Engineer: A tryptophan sits on a helix at the site this nanobody faces. The target is a Stenotrophomonas response regulator, or possibly one domain of it: MPEARPSERNVHRGDDDQIPLPETIVIADANPWVRRELNQHLHPHFGADTIADARSPSEVLQQIADPRCRVLVIDPCMPTIGQTDGIPLLRRVCCLRRDLQILVLARQPQNLLRDKALPRQIAHVCGKNISAAWLRRFIDRALAEAEAA

The starting nanobody is: QVQLVESGGGLVQAGGSLRLSCAVSGRTSDYNALGWFRQAPGKEREFVAGIIITEDMFYVADSAKGRFTISRDNAKNSVYLQMDSLKPEDTALYYCAAFRATPDTDITDPSAVEYWGQGTQVTVSS

Structure prediction before any mutation:
């Protein structure tokens, strides 16, 4: 039985042969300045080794394929090869990971909400101006819910 | 003081649509969150949808996802609830709500609400 880690999380059934550095939280945004700012807000609370970046839709899909990922903070409008309006990416994410806790960060969240194709799993959409305190609290609650699953 | 006046309720057949409006007046410094709650006969008041204005954060309850959309018109100081694909179980008195939210506030809890409207009735016939 693994011992409980420090107060940031509870891990059950883990093997102790290797100290895991789970990438439990994924920060997905095409803009490196946004990713840097979000990481600066989150590192003091969660630790840098629990957070992974995703810079493109393919990186998002790769990161969430690992079931250790429990929380995704994402701007789905990633203008890369095969540009999309972000809804197809969110739909694909929700299809692949029905257990994932998702916070959508959008430049204009009300415009995104008008699109009735938004997947039902998406409960939270907010602006990129979200404060560090609100973001940390969301992630704390999301990790707690993922743990209970 | 903040005052909230709802409108747009009425009788509609299942599958139909309604748009509720809430006109908000009073000091904007007295709230940073707006929302809609509803109360069906014999039930507790329950959260439907909300906006944390300062964070541009939007939330819709599980029972309303995909069917209801909350929006805000800053110029008219109004909040709206667009309700589509209505079901008989959506029959309730719908209240506009205003309150101050912090990251520790449970926005789905009616006890967090500081200002209520008087409500507008929505009745969905089967």
């Amino acid at each position: 039985m693994p011992e409980a880690r420090p107060s940031e999380r509870n891990v059950h059934r883990g093997d102790d042969d290797q100290i895991p550095l789970p990438e439990t939280i994924v920060i997905a945004d095409a803009n490196p300045w946004v990713r840097r700012e979000l990481n600066q807000h989150l590192h003091p609370h969660f630790g840098a080794d629990t957070i992974a970046d995703a810079r493109s839709p393919s990186e998002v899909l790769q990161q969430i394929a690992d079931p250790r990922c429990r929380v995704l903070v994402i701007d789905p409008c990633m203008p890369t090869i095969g540009q999309t309006d972000g809804i197809p990416l969110l739909r694909r994410v929700c299809c692949l990971r029905r257990d994932l806790q998702i916070l959508v960060l959008a430049r204009q969240p009300q415009n995104l909400l008008r699109d009735k194709a938004l997947p039902r799993q998406i409960a939270h959409v907010c602006g990129k101006n979200i404060s560090a305190a609100w973001l940390r609290r969301f992630i704390d609650r999301a990790l707690a819910e993922a743990e209970a699953a | 003081q903040v005052q909230l006046v709802e409108s747009g309720g009425g009788l509609v057949q299942a599958g139909g649509s309604l748009r509720l409006s809430c006109a908000v007046s009073g000091r904007t410094s007295d709230y940073n969150a707006l929302g809609w709650f509803r109360q069906a006969p014999g039930k507790e008041r329950e959260f439907v949808a909300g906006i944390i204005i300062t964070e541009d954060m939007f939330y819709v309850a599980d029972s309303a996802k995909g069917r209801f959309t909350i929006s805000r018109d800053n110029a008219k100081n109004s909040v709206y609830l667009q309700m589509d694909s209505l079901k008989p179980e959506d029959t309730a008195l719908y209240y506009c709500a205003a309150f101050r939210a912090t990251p520790d506030t449970d926005i789905t809890d009616p006890s967090a609400v500081e200002y209520w409207g008087q409500g507008t009735q929505v009745t969905v016939s089967s």

Analyst: That is target Trp134, with both chains numbered sequentially rather than by an antibody scheme. Binder residues from CDR2 and CDR3 gather around it, while the CDR2 backbone pairs with a target strand at Val125 and Gly127. Every structure and outcome here reflects a computed view of the interface, not a measurement.

Engineer: Suppose I claim that the variant with Phe58→Pro in CDR2 and Pro103→Met in CDR3 is a better binder. Do you agree?

Analyst: No, it is predicted to bind far worse. In the parent sequence, Phe58 rests against target Pro109, Gln110 and Leu113, and Pro103 against target Ala133, Trp134 and Arg137. The variant has no reliable placement. Proline lacks a backbone NH and may disrupt the pairing with target Val125, but either substitution could be responsible.

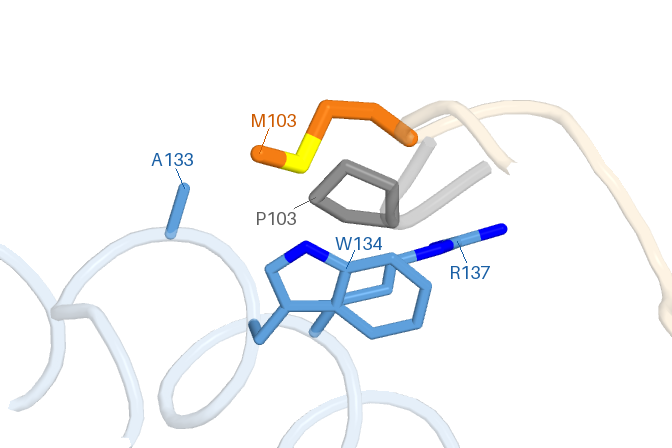
Pro103→Met, overlaid on the parent pose, with the old side chain gray, the new one orange, and target Ala133, Trp134 and Arg137 blue. Only one of the repeated predictions is pictured each time, with dashes for its possible hydrogen bonds; the text goes by what most predictions agree on, which may be fewer bonds.

Engineer: Would Phe58→Ala with Tyr59→Phe, both in CDR2, hurt binding?

Analyst: Yes, it is predicted to hurt badly, leaving the pose uncertain. Alanine removes the ring that meets target Pro109 and Leu113, whereas binder position 59, beside target His124, loses only a hydroxyl. The missing ring seems the likelier cause, though it isn't tested alone.

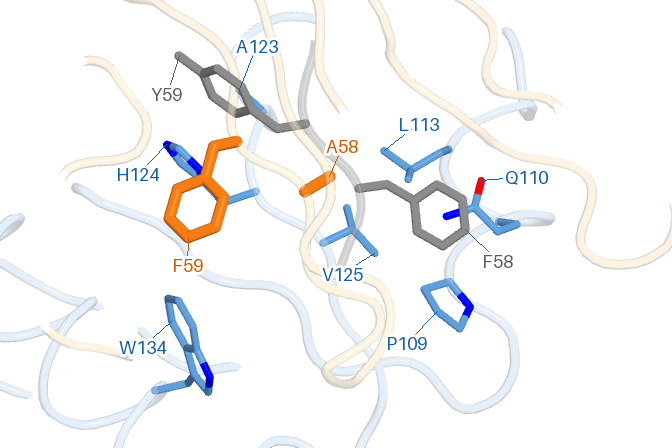
Phe58→Ala and Tyr59→Phe with target Pro109, Gln110, Leu113, His124 and Val125.

Engineer: Would Asp56→Glu with Phe58→Trp, again in CDR2, be a gain or a loss?

Analyst: A predicted loss. Binder Trp58 keeps the phenylalanine's partners. Glu56 keeps the backbone hydrogen bond to target Gly127 but gives up aspartate's contact with target Pro109. That lost packing may be the cost, or the larger ring may fit less well.

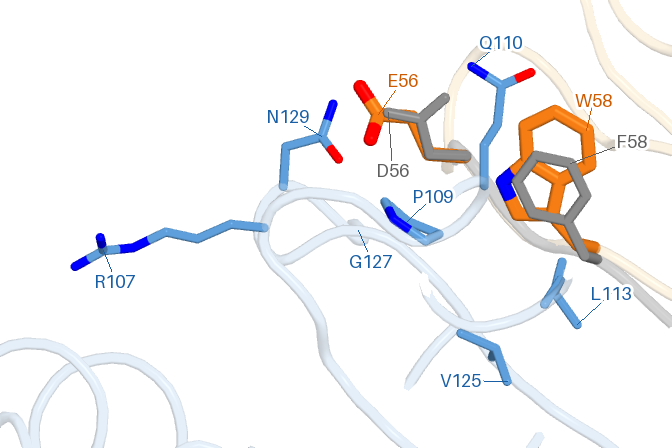
Asp56→Glu and Phe58→Trp with target Pro109, Gln110, Leu113, Val125 and Gly127.

Engineer: Will the target be held less tightly after Met57→Tyr in CDR2 and Phe99→Ile in CDR3?

Analyst: No, more tightly in the prediction, and this becomes the parent sequence. Binder Met57 touches only target Cys126. Tyrosine also reaches target Leu103 and His124 and hydrogen-bonds to the histidine, so a ring with a polar tip seems to suit this strand surface. Elsewhere, binder Val60 now meets target Ala123, and the Pro103 backbone bonds to target Arg137. Position 99 makes no lasting contact before or after, which points toward the tyrosine without proving it.

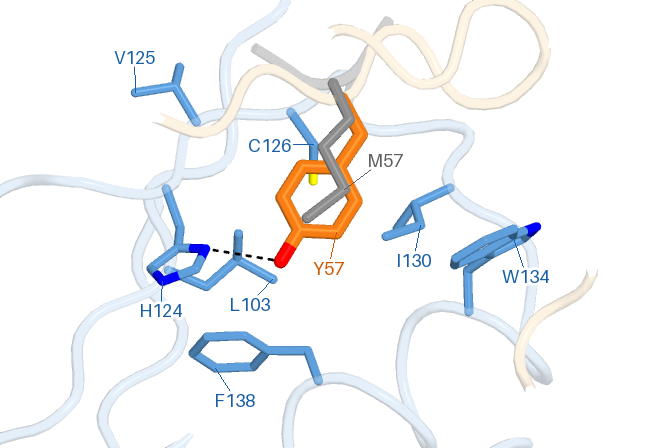
Met57→Tyr with target Leu103, His124 and Cys126.

Engineer: I claim that Glu55→Lys in CDR2 with Thr105→Ala in CDR3 improves on that. Agree or disagree?

Analyst: Disagree; modelled binding is much worse, with no dependable pose. Binder Glu55 lies against target Trp134 and hydrogen-bonds to both the backbone and side chain of Ser131, while binder Thr105 has no steady partner. Lysine reverses the charge and cannot accept hydrogen bonds as a carboxylate does, which plausibly explains the drop.

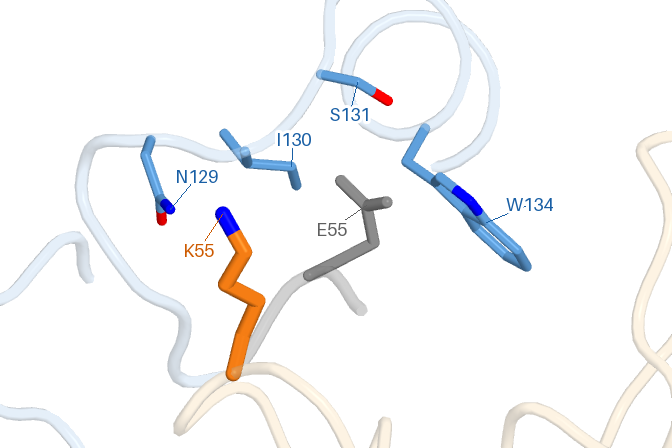
Glu55→Lys, overlaid on the parent pose, with target Ser131 and Trp134.

Engineer: Would Tyr59→Trp with Thr105→Met hurt how the nanobody sticks?

Analyst: No, it is expected to help, and both carry forward into the parent sequence. Binder Trp59 leans on target His124 as tyrosine does, perhaps covering it more broadly. Met105 gains a hydrogen bond to target Arg137 through its own backbone, so the side chain may act by shifting the loop. Their contributions can't be separated here.

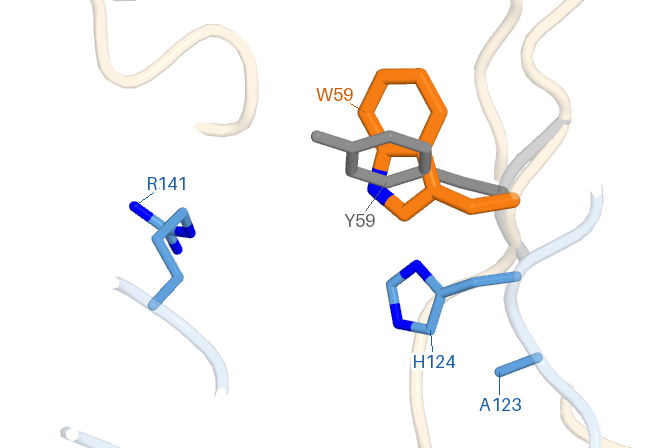
Tyr59→Trp with target Ala123, His124 and Arg141.

Engineer: Is Glu55→Phe with Tyr57→Leu a gain or a loss?

Analyst: A large computed loss, and the complex no longer settles convincingly. Phenylalanine cannot reproduce glutamate's hydrogen bonds to target Ser131, nor leucine the tyrosine's bond to target His124. Hydrophobic bulk appears a poor replacement for at least one of these polar groups.

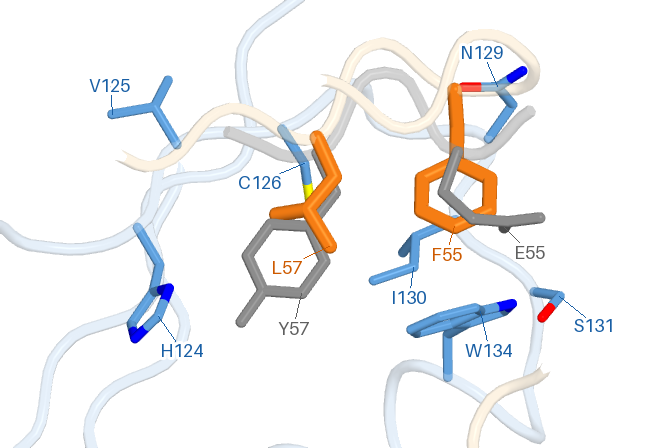
Glu55→Phe and Tyr57→Leu with target His124, Cys126, Ser131 and Trp134.

Engineer: Is the target bound less tightly after Ile52→Leu and Glu55→Asp in CDR2?

Analyst: Yes, far less tightly by prediction, with no trustworthy placement. Both original residues touch target Trp134. Leucine moves a branch point and aspartate shortens the reach toward target Ser131, which suggests that shape or length matters here even when the chemistry is preserved.

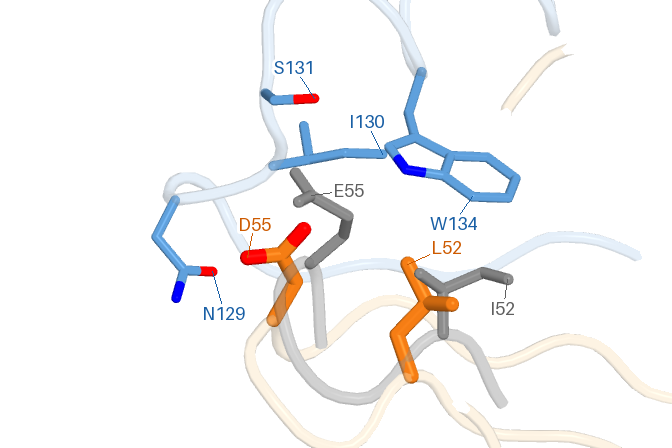
Ile52→Leu and Glu55→Asp with target Ser131 and Trp134.

Engineer: Say the variant with Asp56→Tyr and Phe58→Gln binds better than the parent sequence. Would you agree?

Analyst: No, it is predicted to be far worse, and its pose is unresolved. Both original residues contact target Pro109 and pair with the target strand. Glutamine puts a polar amide where a ring meets nonpolar side chains, and tyrosine may crowd the pairing.

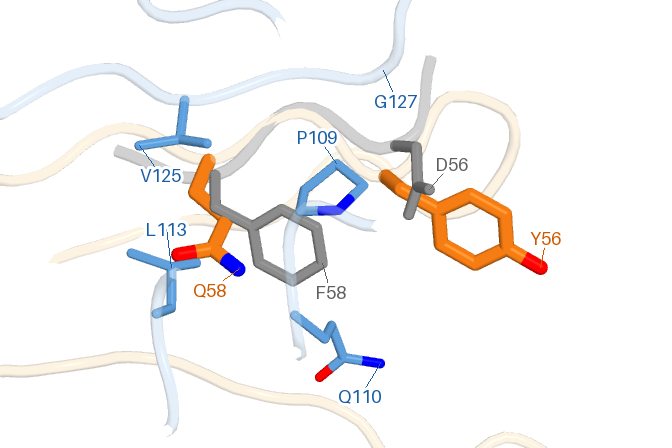
Asp56→Tyr and Phe58→Gln, overlaid on the parent pose, with target Pro109, Leu113, Val125 and Gly127.

Engineer: Would Phe58→Glu with Pro103→Ile do harm?

Analyst: Yes, the predicted harm is severe. No firm pose emerges, so I can only infer why. Glutamate brings a charge toward target Pro109 and Leu113, while isoleucine replaces the rigid ring that sits against target Ala133 and Trp134.

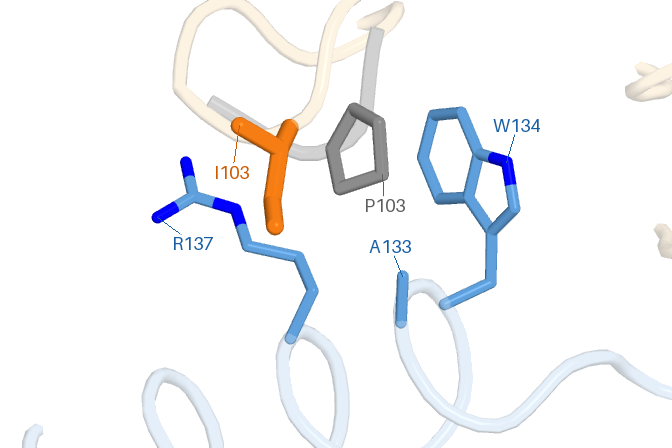
Pro103→Ile, overlaid on the parent pose, with target Ala133, Trp134 and Arg137.

Engineer: Tyr57→Met and Met105→Thr restore two starting residues. Gain or loss?

Analyst: A large predicted loss. Binder Met57 keeps target Cys126 but loses His124, the backbone bonds from binder positions 103 and 105 to target Arg137 disappear, and Val60 leaves target Ala123. Arg137 regains packing with binder Pro103 and a salt bridge with Asp104, apparently without compensating. Since Trp59 and Ile99 remain, this supports Tyr57 and Met105 as a pair.

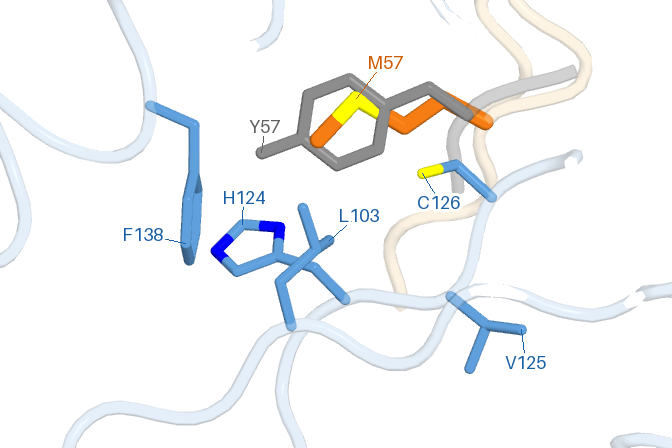
Tyr57→Met with target Leu103, His124 and Cys126.

Engineer: Does the grip loosen after the binder substitutions Tyr57→Arg and Pro103→Leu?

Analyst: Yes, the modelled grip is much weaker, with no clear binding arrangement. Arginine puts a flexible, charged chain in place of the ring on target His124 and Cys126. Leucine may also relax the CDR3 shape that proline holds beside target Trp134.

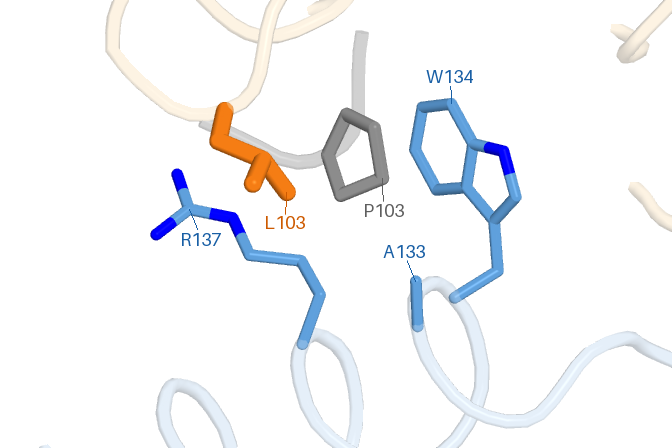
Pro103→Leu, overlaid on the parent pose, with target Ala133, Trp134 and Arg137.

Engineer: My claim is that Ile52→Phe with Pro103→Leu makes a better binder. Agreed?

Analyst: No, it is computed to bind far worse and can't be placed with confidence. Both original residues lie against target Trp134, so larger side chains may crowd that ring from either loop.

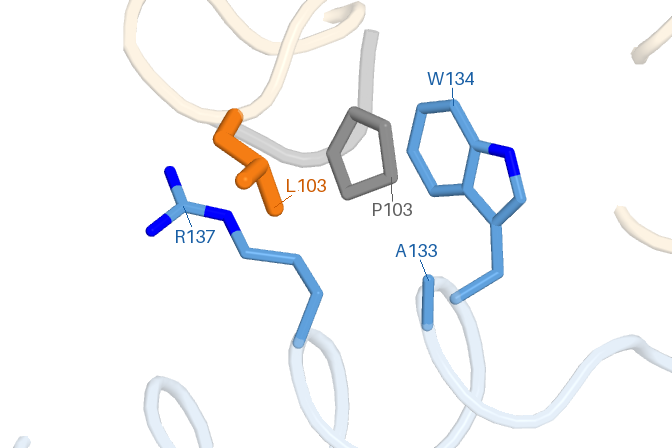
Pro103→Leu in this variant, overlaid on the parent pose, with target Ala133, Trp134 and Arg137.

Engineer: Would Glu55→Ile with Pro103→Thr hurt?

Analyst: Yes, it is expected to hurt greatly, and the pose is again doubtful. Isoleucine's side chain cannot hydrogen-bond to target Ser131, and threonine lacks proline's backbone constraint. Either could disturb the fit around target Trp134.

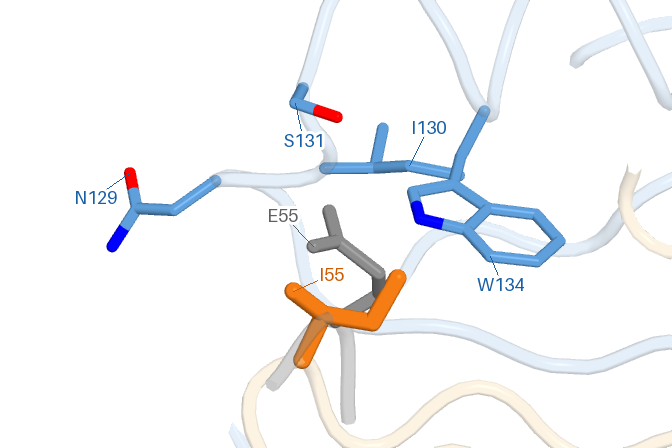
Glu55→Ile, overlaid on the parent pose, with target Ser131 and Trp134.

Engineer: Would Glu55→Trp, with Thr102→Leu in CDR3, be a gain or a loss?

Analyst: A heavy loss in the prediction, without a credible pose. Binder Thr102 only grazes target Trp134, so suspicion falls on trading glutamate's bonds to target Ser131 for a bulky ring, although leucine may contribute.

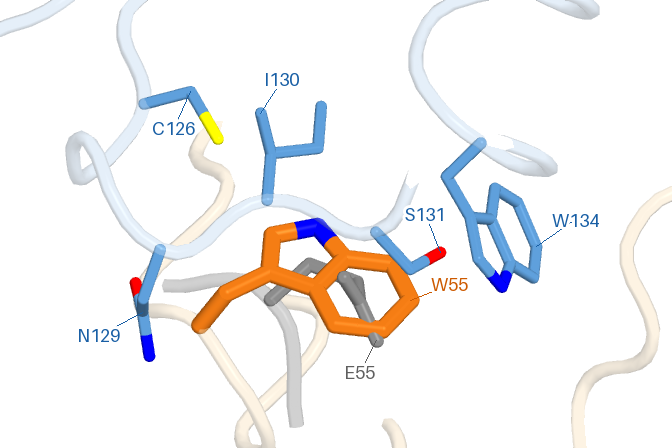
Glu55→Trp with target Cys126, Ser131 and Trp134.

Engineer: Which design comes out best overall?

Analyst: The one with Met57→Tyr, Tyr59→Trp, Phe99→Ile and Thr105→Met. It has a confidently modelled interface and is predicted to bind far better than the start: QVQLVESGGGLVQAGGSLRLSCAVSGRTSDYNALGWFRQAPGKEREFVAGIIITEDYFWVADSAKGRFTISRDNAKNSVYLQMDSLKPEDTALYYCAAIRATPDMDITDPSAVEYWGQGTQVTVSS

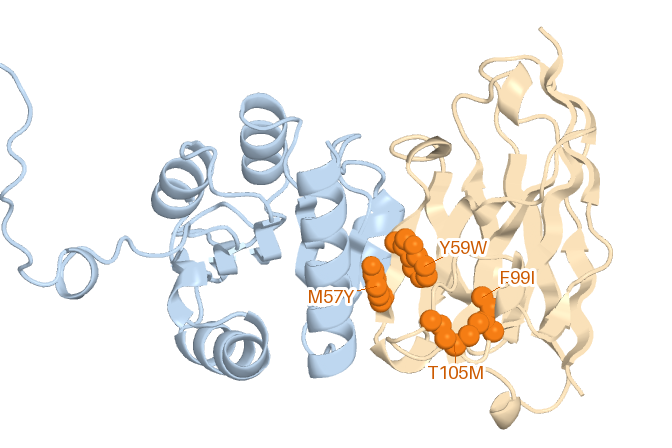
The whole final complex, with the target pale blue, the binder pale orange and the side chains that differ from the start as orange spheres.

Engineer: So what does this target want from a binder?

Analyst: The predictions favor backbone pairing of binder Asp56, Phe58 and Val60 with target Gly127, Val125 and Ala123, with aromatic side chains along that stretch. Tyr57 offers a hydrogen-bonding ring to target His124, Trp59 lies against the same histidine, and Phe58 covers target Pro109 and Leu113. Around target Trp134, they favor the binder's compact, nonpolar Ile52, Ala101 and Pro103, with Glu55 reaching target Ser131. The CDR3 backbone engages target Arg137, and binder framework Asp84 forms a salt bridge with target Lys116.

They argue against removing the rings at binder positions 57 and 58, or replacing Ile52, Glu55 or Pro103, even where the swap looks mild. Every variant changes two residues, so each single-position preference remains an inference.